Target sequence, a tetratricopeptide repeat protein from Acidobacteriota: MTKFEQDWVQSRVSLGAAAGWNTEEMRVIADLGYKLAQQGRNDEAITIFEGLAALAPATAYFQTALGALHLRNGELQQALQYLSAALESDPADIAALTNRGETYMRLGERHAAIRDLQMVVELSSRQVFDPLSLHQVRARALLTQLL

Starting sequence, a 94-residue minibinder: MSINFEKILSFSSSGSKEKIMAILKIFAKLFSAEIKTLKDVLEELEEFIDDDDDDDDDDDDELEEEIKELLKAIYKIVKTIMMLVKILEKLMKQ

Folding the sequences together gives this model.
């Protein structure tokens, strides 16, 4: 057993590191998952991102993608789990906040939904380069329904 | 450098086997998805080959590079599966 395999068994490194994956190799697979999601092939995209999340569980983007896909499938508890995990790693992830806000809204958790969506609006107002991002527009629309 | 595999795995061996099995199932699905994507790309490339008047190589070059990237990814997925099976085999013997 290699040093990296031992480190993975002992939870000192990710599976991706132990198995010799680099960022570019994971990016190739992530591009496939993204293309499938754009085509509405949600279950296939979930399969891709589950593999990536197994390789690199600390990468917030993979968790956010899984959360968004489960939300599209109406699988609200799974979406909540993934989006909350993403926000533990990156509390300022605007996509994760927007998707979790919508997930909370559909779960009937009004206070939690408003809190996440107001955070999106506040974080987005600090971005000079993209003041009308899709997530900011979506968050404002959802807040109108909740307030 | 030598590590007592039995001591590490006996500490959480039941949970470790279930975790590895779950990851193997994820990777089996991932492998199947990558093979399906490769098949789709090969079908796309076949359309260019069926056109004997093929003096524009740009689309072929893009598809060939995509095939190379997919093959590298598939190879890494297989190597990861083999690593996980090897670890699982050691757990099952102990």
């Amino acid at each position: 057993m290699t040093k990296f395999e031992q480190d993975w068994v002992q939870s000192r490194v990710s599976l991706g590191a132990a198995a010799g994956w680099n960022t570019e190799e994971m990016r190739v697979i992530a591009d496939l998952g993204y293309k499938l999601a754009q085509q509405g092939r949600n279950d296939e995209a979930i399969t891709i991102f589950e593999g990536l999340a197994a390789l690199a569980p600390a990468t917030a983007y993979f968790q956010t993608a899984l959360g968004a896909l489960h939300l599209r499938n109406g699988e609200l508890q799974q979406a909540l789990q993934y989006l909350s995990a993403a926000l533990e790693s990156d509390p300022a992830d605007i996509a994760a906040l927007t998707n979790r806000g919508e997930t909370y809204m559909r779960l009937g958790e009004r206070h939690a939904a408003i809190r996440d969506l107001q955070m999106v609006v506040e974080l987005s107002s600090r971005q000079v380069f993209d003041p009308l991002s899709l997530h900011q527009v979506r968050a404002r629309a959802l807040l109108t329904q909740l307030l | 450098m030598s590590i007592n595999f039995e001591k590490i795995l006996s500490f959480s061996s039941s949970g470790s086997k279930e975790k590895i099995m779950a990851i193997l199932k994820i990777f089996a699905k991932l492998f199947s998805a990558e093979i399906k994507t490769l098949k789709d790309v090969l079908e796309e490339l076949e359309e260019f080959i069926d056109d004997d008047d093929d003096d524009d190589d740009d689309d072929d070059d893009e598809l060939e590079e995509e095939i190379k990237e997919l093959l590298k990814a598939i190879y890494k997925i297989v190597k990861t599966i083999m690593m996980l099976v090897k670890i699982l085999e050691k757990l099952m013997k102990q």

The site was a largely helical surface on which the target's hydrophobic residues, including Trp8, Leu15, Trp21, Leu32 and Ile48, lay among charged ones such as Glu5, Glu25, Arg41 and Glu44. The binder met it with two helices. All structures and binding outcomes described here came from computation, not measurement.

## Round 1: A33D/L84Y

The binder's Ala33, in helix 1, grazed target Thr47 and Ile48, while Leu84, in helix 2, rested on target Trp8. The pair was predicted to be very harmful, leaving no reliable binding pose. A charge beside Ile48 or a bulky ring against Trp8 could have been responsible.

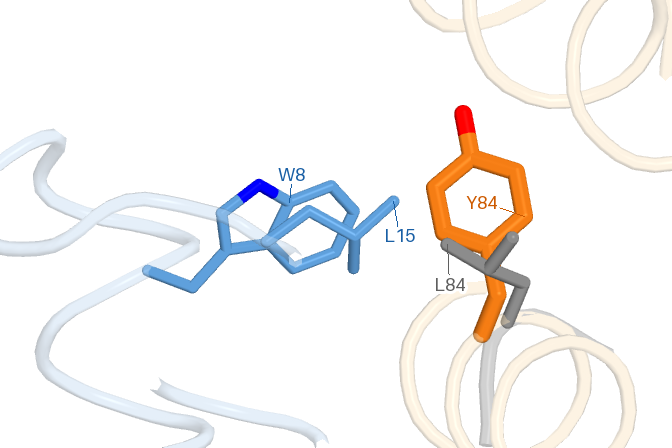
L84Y beside target Trp8 and Leu15, with the old side chain gray, the new one orange and target residues blue. The close-ups each come from a single predicted structure, whose polar contacts are dashed; the text follows the consensus of the predictions, so the two can differ.

## Round 2: K76I/K90L

In helix 2, Lys76 lay against target Trp21, formed a salt bridge with Glu25 and hydrogen-bonded to the Gly20 backbone; the binder's Lys90 only brushed target Met1. Replacing both was predicted to be harmful. The binder adopted a different pose, with Ile76 on target Trp8, Leu15 and Ala54, and Leu90 on target Leu32 and Leu36. The polar bonds of Lys76 may have helped specify the original arrangement.

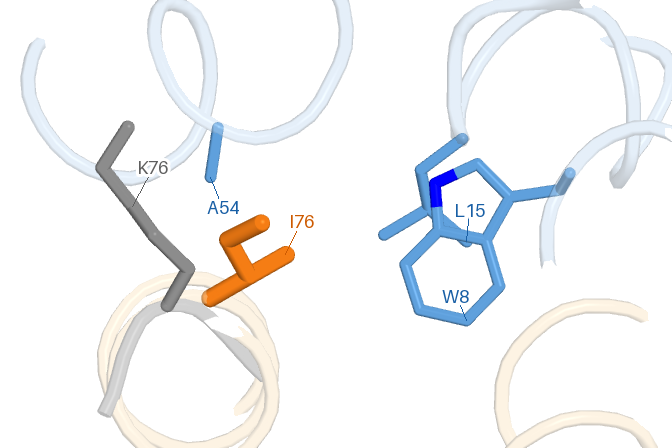
K76I with target Trp8, Leu15 and Ala54, the old binder superposed on the new pose.

## Round 3: L9A/K90M

Leu9, in helix 1, had no persistent target contact, and Lys90 only just reached target Met1. These substitutions were predicted to be severely harmful, and no dependable pose emerged. Such sparse contacts did not explain the loss.

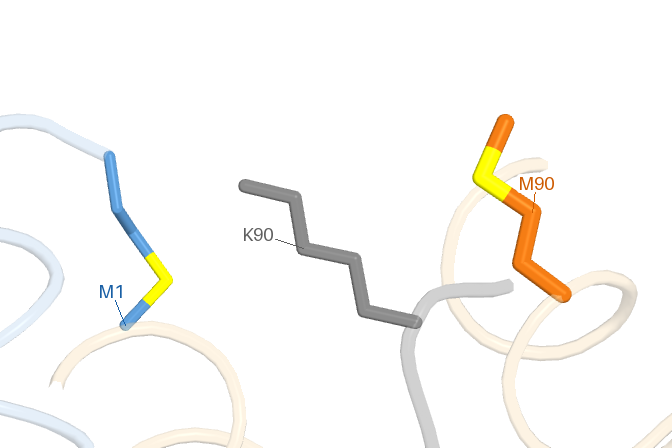
K90M near target Met1, the variant superposed on the earlier pose.

## Round 4: E34W/T80S

Glu34, in helix 1, skimmed target Ile29, Leu32 and Ile48. Thr80, in helix 2, sat against target Ala19 and hydrogen-bonded to Trp21. The prediction was of a very harmful change, with the binder's placement uncertain. Tryptophan may have been too large, or serine may have lacked the packing that threonine's methyl group supplied.

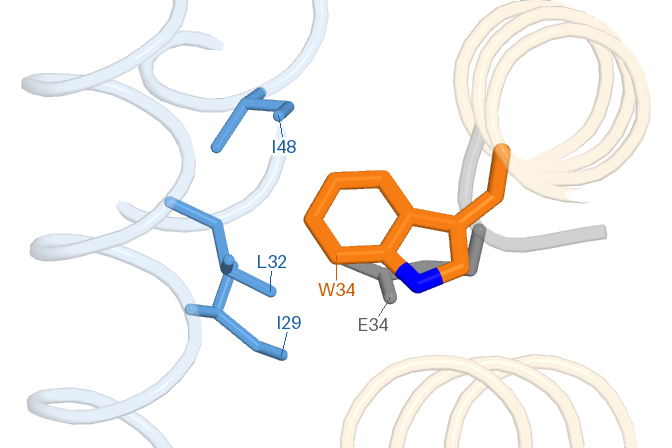
E34W with target Ile29, Leu32 and Ile48.

## Round 5: I3K/K90F

Ile3, early in helix 1, made no lasting contact with the target, while Lys90 lay at the edge of target Met1. This combination was predicted to be strongly harmful and gave no trustworthy pose. The contacts offered no clear cause, although every hydrophobic replacement of Lys90 had now accompanied a loss.

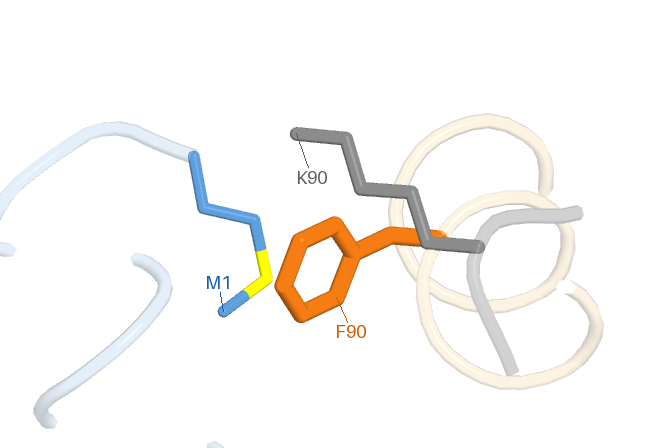
K90F near target Met1.

## Round 6: F27Y/L30F

Within helix 1, Phe27 lay against target Leu15 and Leu55, and Leu30 against target Ile48. Enlarging both was predicted to be very harmful, and the binder could not be placed reliably. This nonpolar patch may have accommodated either the added hydroxyl or the extra ring poorly.

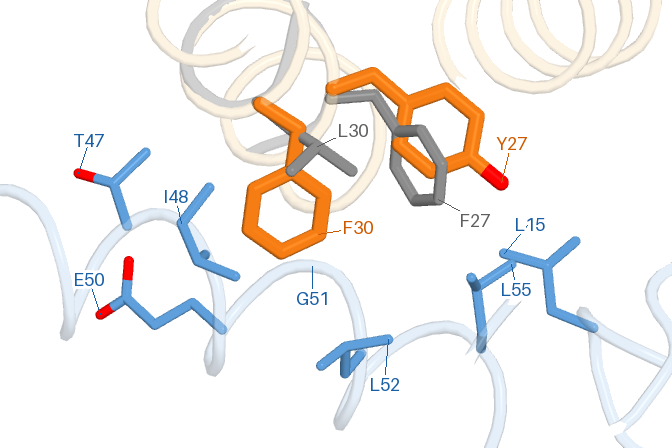
F27Y/L30F superposed on the earlier pose, among target residues including Leu15, Ile48 and Leu55.

## Round 7: S16Q/T37I

Ser16 had no stable partner, whereas Thr37, further along helix 1, touched target Leu32. The pair was predicted to be helpful and replaced the starting sequence as the working design. Gln16 lightly touched target Val9, and Ile37 kept the contact with Leu32. Isoleucine probably suited a leucine neighbour better than polar threonine had, though neither substitution was tested alone.

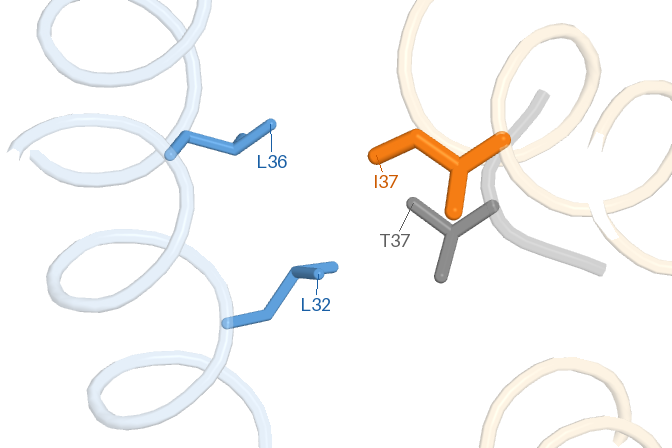
T37I with target Leu32 and Leu36.

## Round 8: K76F/L84I

These substitutions replaced Lys76, which engaged target Gly20, Trp21 and Glu25, and Leu84, which leaned on target Trp8. They were predicted to be highly harmful, with no credible pose. Phenylalanine could not reproduce lysine's polar bonds, and isoleucine's branching close to the backbone may also have fitted poorly.

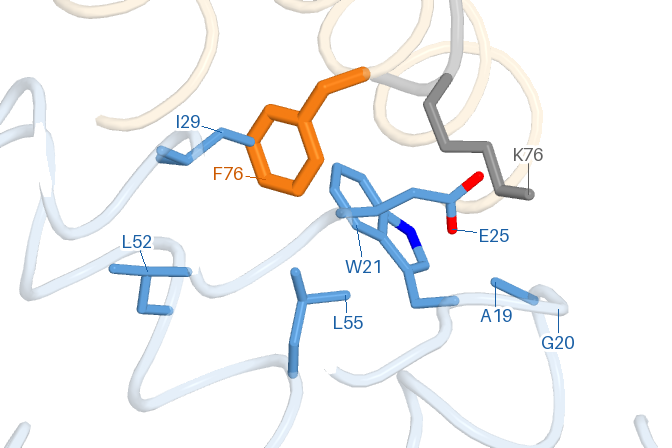
K76F superposed on the earlier pose, near target residues including Gly20, Trp21 and Glu25.

## Round 9: Q16R/F27Q

The binder's Gln16 grazed target Val9, and its Phe27 covered target Leu15 and Leu55. Changing them was predicted to be harmless but brought no gain, so the working design was retained. Neither new side chain held a steady contact, and the pose shifted. Binder Ile26 moved from target Glu50 to Trp8, and binder Leu30 gained target Gly51 and Leu55. Meanwhile, binder Ile20 left Trp8, and binder Lys29 lost its salt bridge to Glu50. The repacking may have compensated for the missing ring.

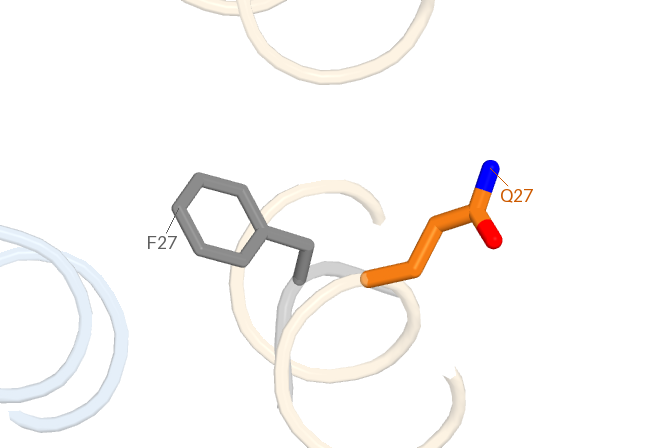
F27Q, the old binder superposed on the new pose, with no target residue near enough to draw.

## Round 10: K19W/M83V

Lys19, in helix 1, lay along target Trp8, and Met83, in helix 2, contacted target Glu5, Ala18 and Ala19. A very harmful effect was predicted, without a well-defined pose. Valine may have been too short to fill methionine's place, or the new tryptophan may have crowded Trp8.

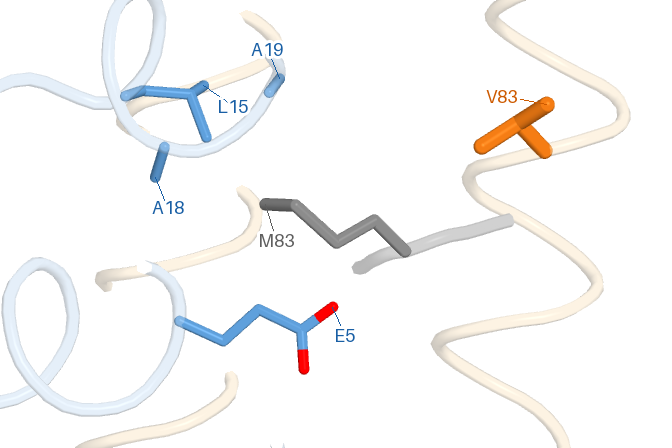
M83V superposed on the earlier pose, with target Glu5, Leu15, Ala18 and Ala19.

## Round 11: I26L/I87Y

Ile26, in helix 1, touched target Glu50, while Ile87, in helix 2, nestled among target Met1, Glu5 and Trp8. The substitutions were predicted to be severely harmful and left the pose unresolved. Tyrosine's bulk was a plausible cause, but the subtler change to leucine could not be excluded.

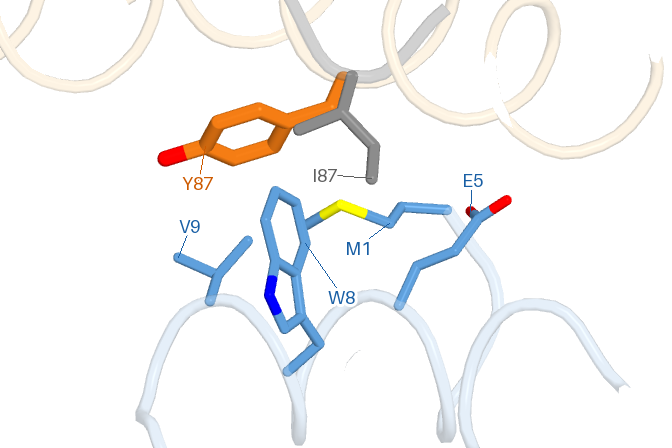
I87Y with target Met1, Glu5, Trp8 and Val9.

## Round 12: E69R/K76V

In helix 2, Glu69 made marginal contact with target Val28, and Lys76 still bonded to target Gly20 and Glu25. This pair was predicted to be very harmful, yielding no reliable complex. Like isoleucine and phenylalanine, valine removed the lysine's amino group, a possible common cause, although the charge reversal at position 69 may have contributed.

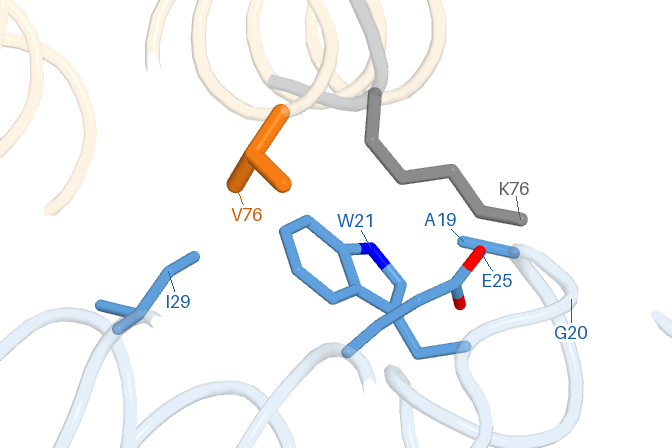
K76V superposed on the earlier pose, near target residues including Gly20, Trp21 and Glu25.

## Round 13: L70W/L84F

Two leucines of helix 2 became aromatic: Leu70, which brushed target Leu32, and Leu84, which rested on target Trp8. The change was predicted to be strongly harmful, and no convincing pose remained. Either ring may have crowded the interface. The losses with tyrosine, isoleucine and phenylalanine suggested that position 84 favored leucine's particular shape.

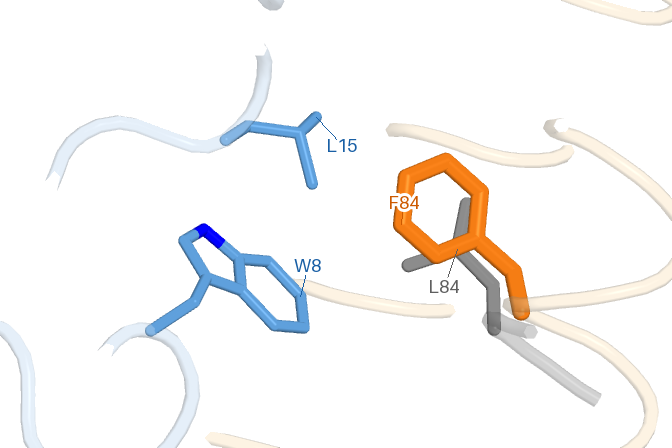
L84F with target Trp8 and Leu15.

## Round 14: K19R/M83F

The binder's Lys19 flanked target Trp8, and its Met83 met target Glu5, Ala18 and Ala19. Predicted to be helpful, these substitutions entered the working design. Arg19 stayed against Trp8 and added a hydrogen bond to its backbone, while Phe83 contacted target Phe4, Glu5, Leu15 and Ala18. Arginine's reach and the broader nonpolar ring may both have contributed.

Elsewhere, binder Leu84 gained target Leu15, and binder Lys90 formed a salt bridge with target Glu5. Binder Lys36 lost its bridge to target Glu44, and binder Ile87 left target Met1.

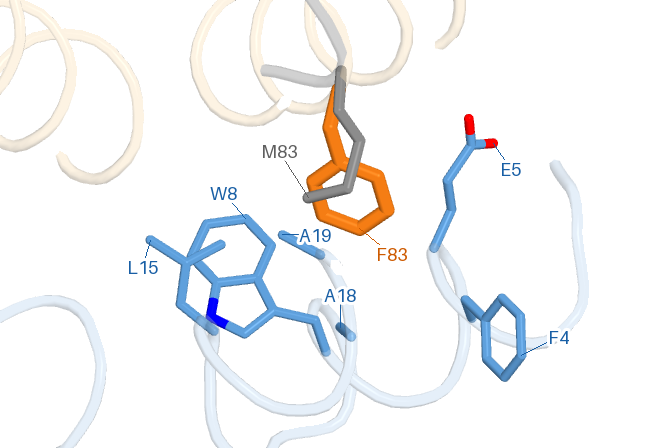
M83F with target Phe4, Glu5, Trp8, Leu15, Ala18 and Ala19.

## Round 15: E34V/D40E

In helix 1, Glu34 lightly touched target Ile29, Leu32 and Ile48, and Asp40 had no consistent partner. The pair was predicted to be helpful and was kept. Val34 grazed target Leu32 and Ile48, and Glu40 formed a salt bridge with target Arg41. Binder Lys36 regained target Glu44 and binder Leu70 settled against Leu32, while binder Ala73 lost target Ile29. The longer acid probably reached Arg41 more easily, and valine may have helped by removing a charge from nonpolar surroundings without tryptophan's bulk.

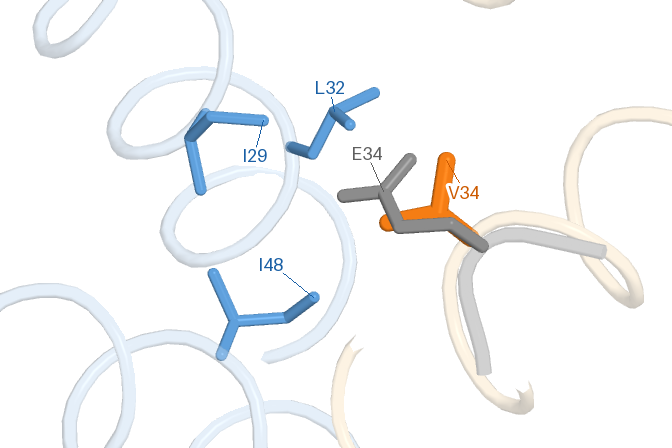
E34V with target Ile29, Leu32 and Ile48.

## The resulting design

The best design overall carried S16Q/K19R/E34V/T37I/D40E/M83F: MSINFEKILSFSSSGQKERIMAILKIFAKLFSAVIKILKEVLEELEEFIDDDDDDDDDDDDELEEEIKELLKAIYKIVKTIMFLVKILEKLMKQ

It was predicted to be far better than the starting binder, and its interface was modelled with confidence.

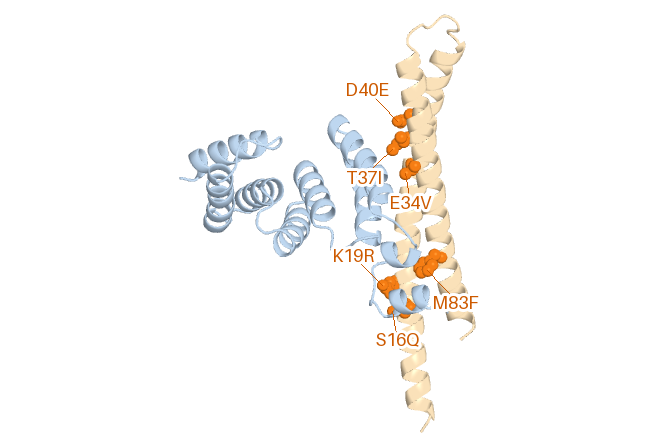
The whole final complex, with the target pale blue, the binder pale orange and side chains differing from the start as orange spheres.

Because substitutions came in pairs, preferences at single positions remained inferences. The predictions favored a hydrophobic centre: binder Ile20, Ile23, Leu84 and Ile87 around target Trp8, Phe83 against target Leu15 and Ala18, Leu30 on target Ile48, and Ile37 and Leu70 on target Leu32, with a compact Val34 nearby. Binder Ile77 and Thr80 met target Trp21, the latter through a hydrogen bond.

Around this centre, they favored long polar side chains. Binder Lys76 engaged target Gly20 and Glu25, and binder Gln16 and Arg19 bonded to the target backbone around Trp8 and Val9. Binder Lys29, Lys36, Glu40 and Lys90 paired with target Glu50, Glu44, Arg41 and Glu5, respectively. The predictions disfavored designs with hydrophobic replacements for Lys76 or Lys90, smaller residues at binder positions 80 or 83, or aromatic rings at positions 19, 30, 34, 70, 84 or 87.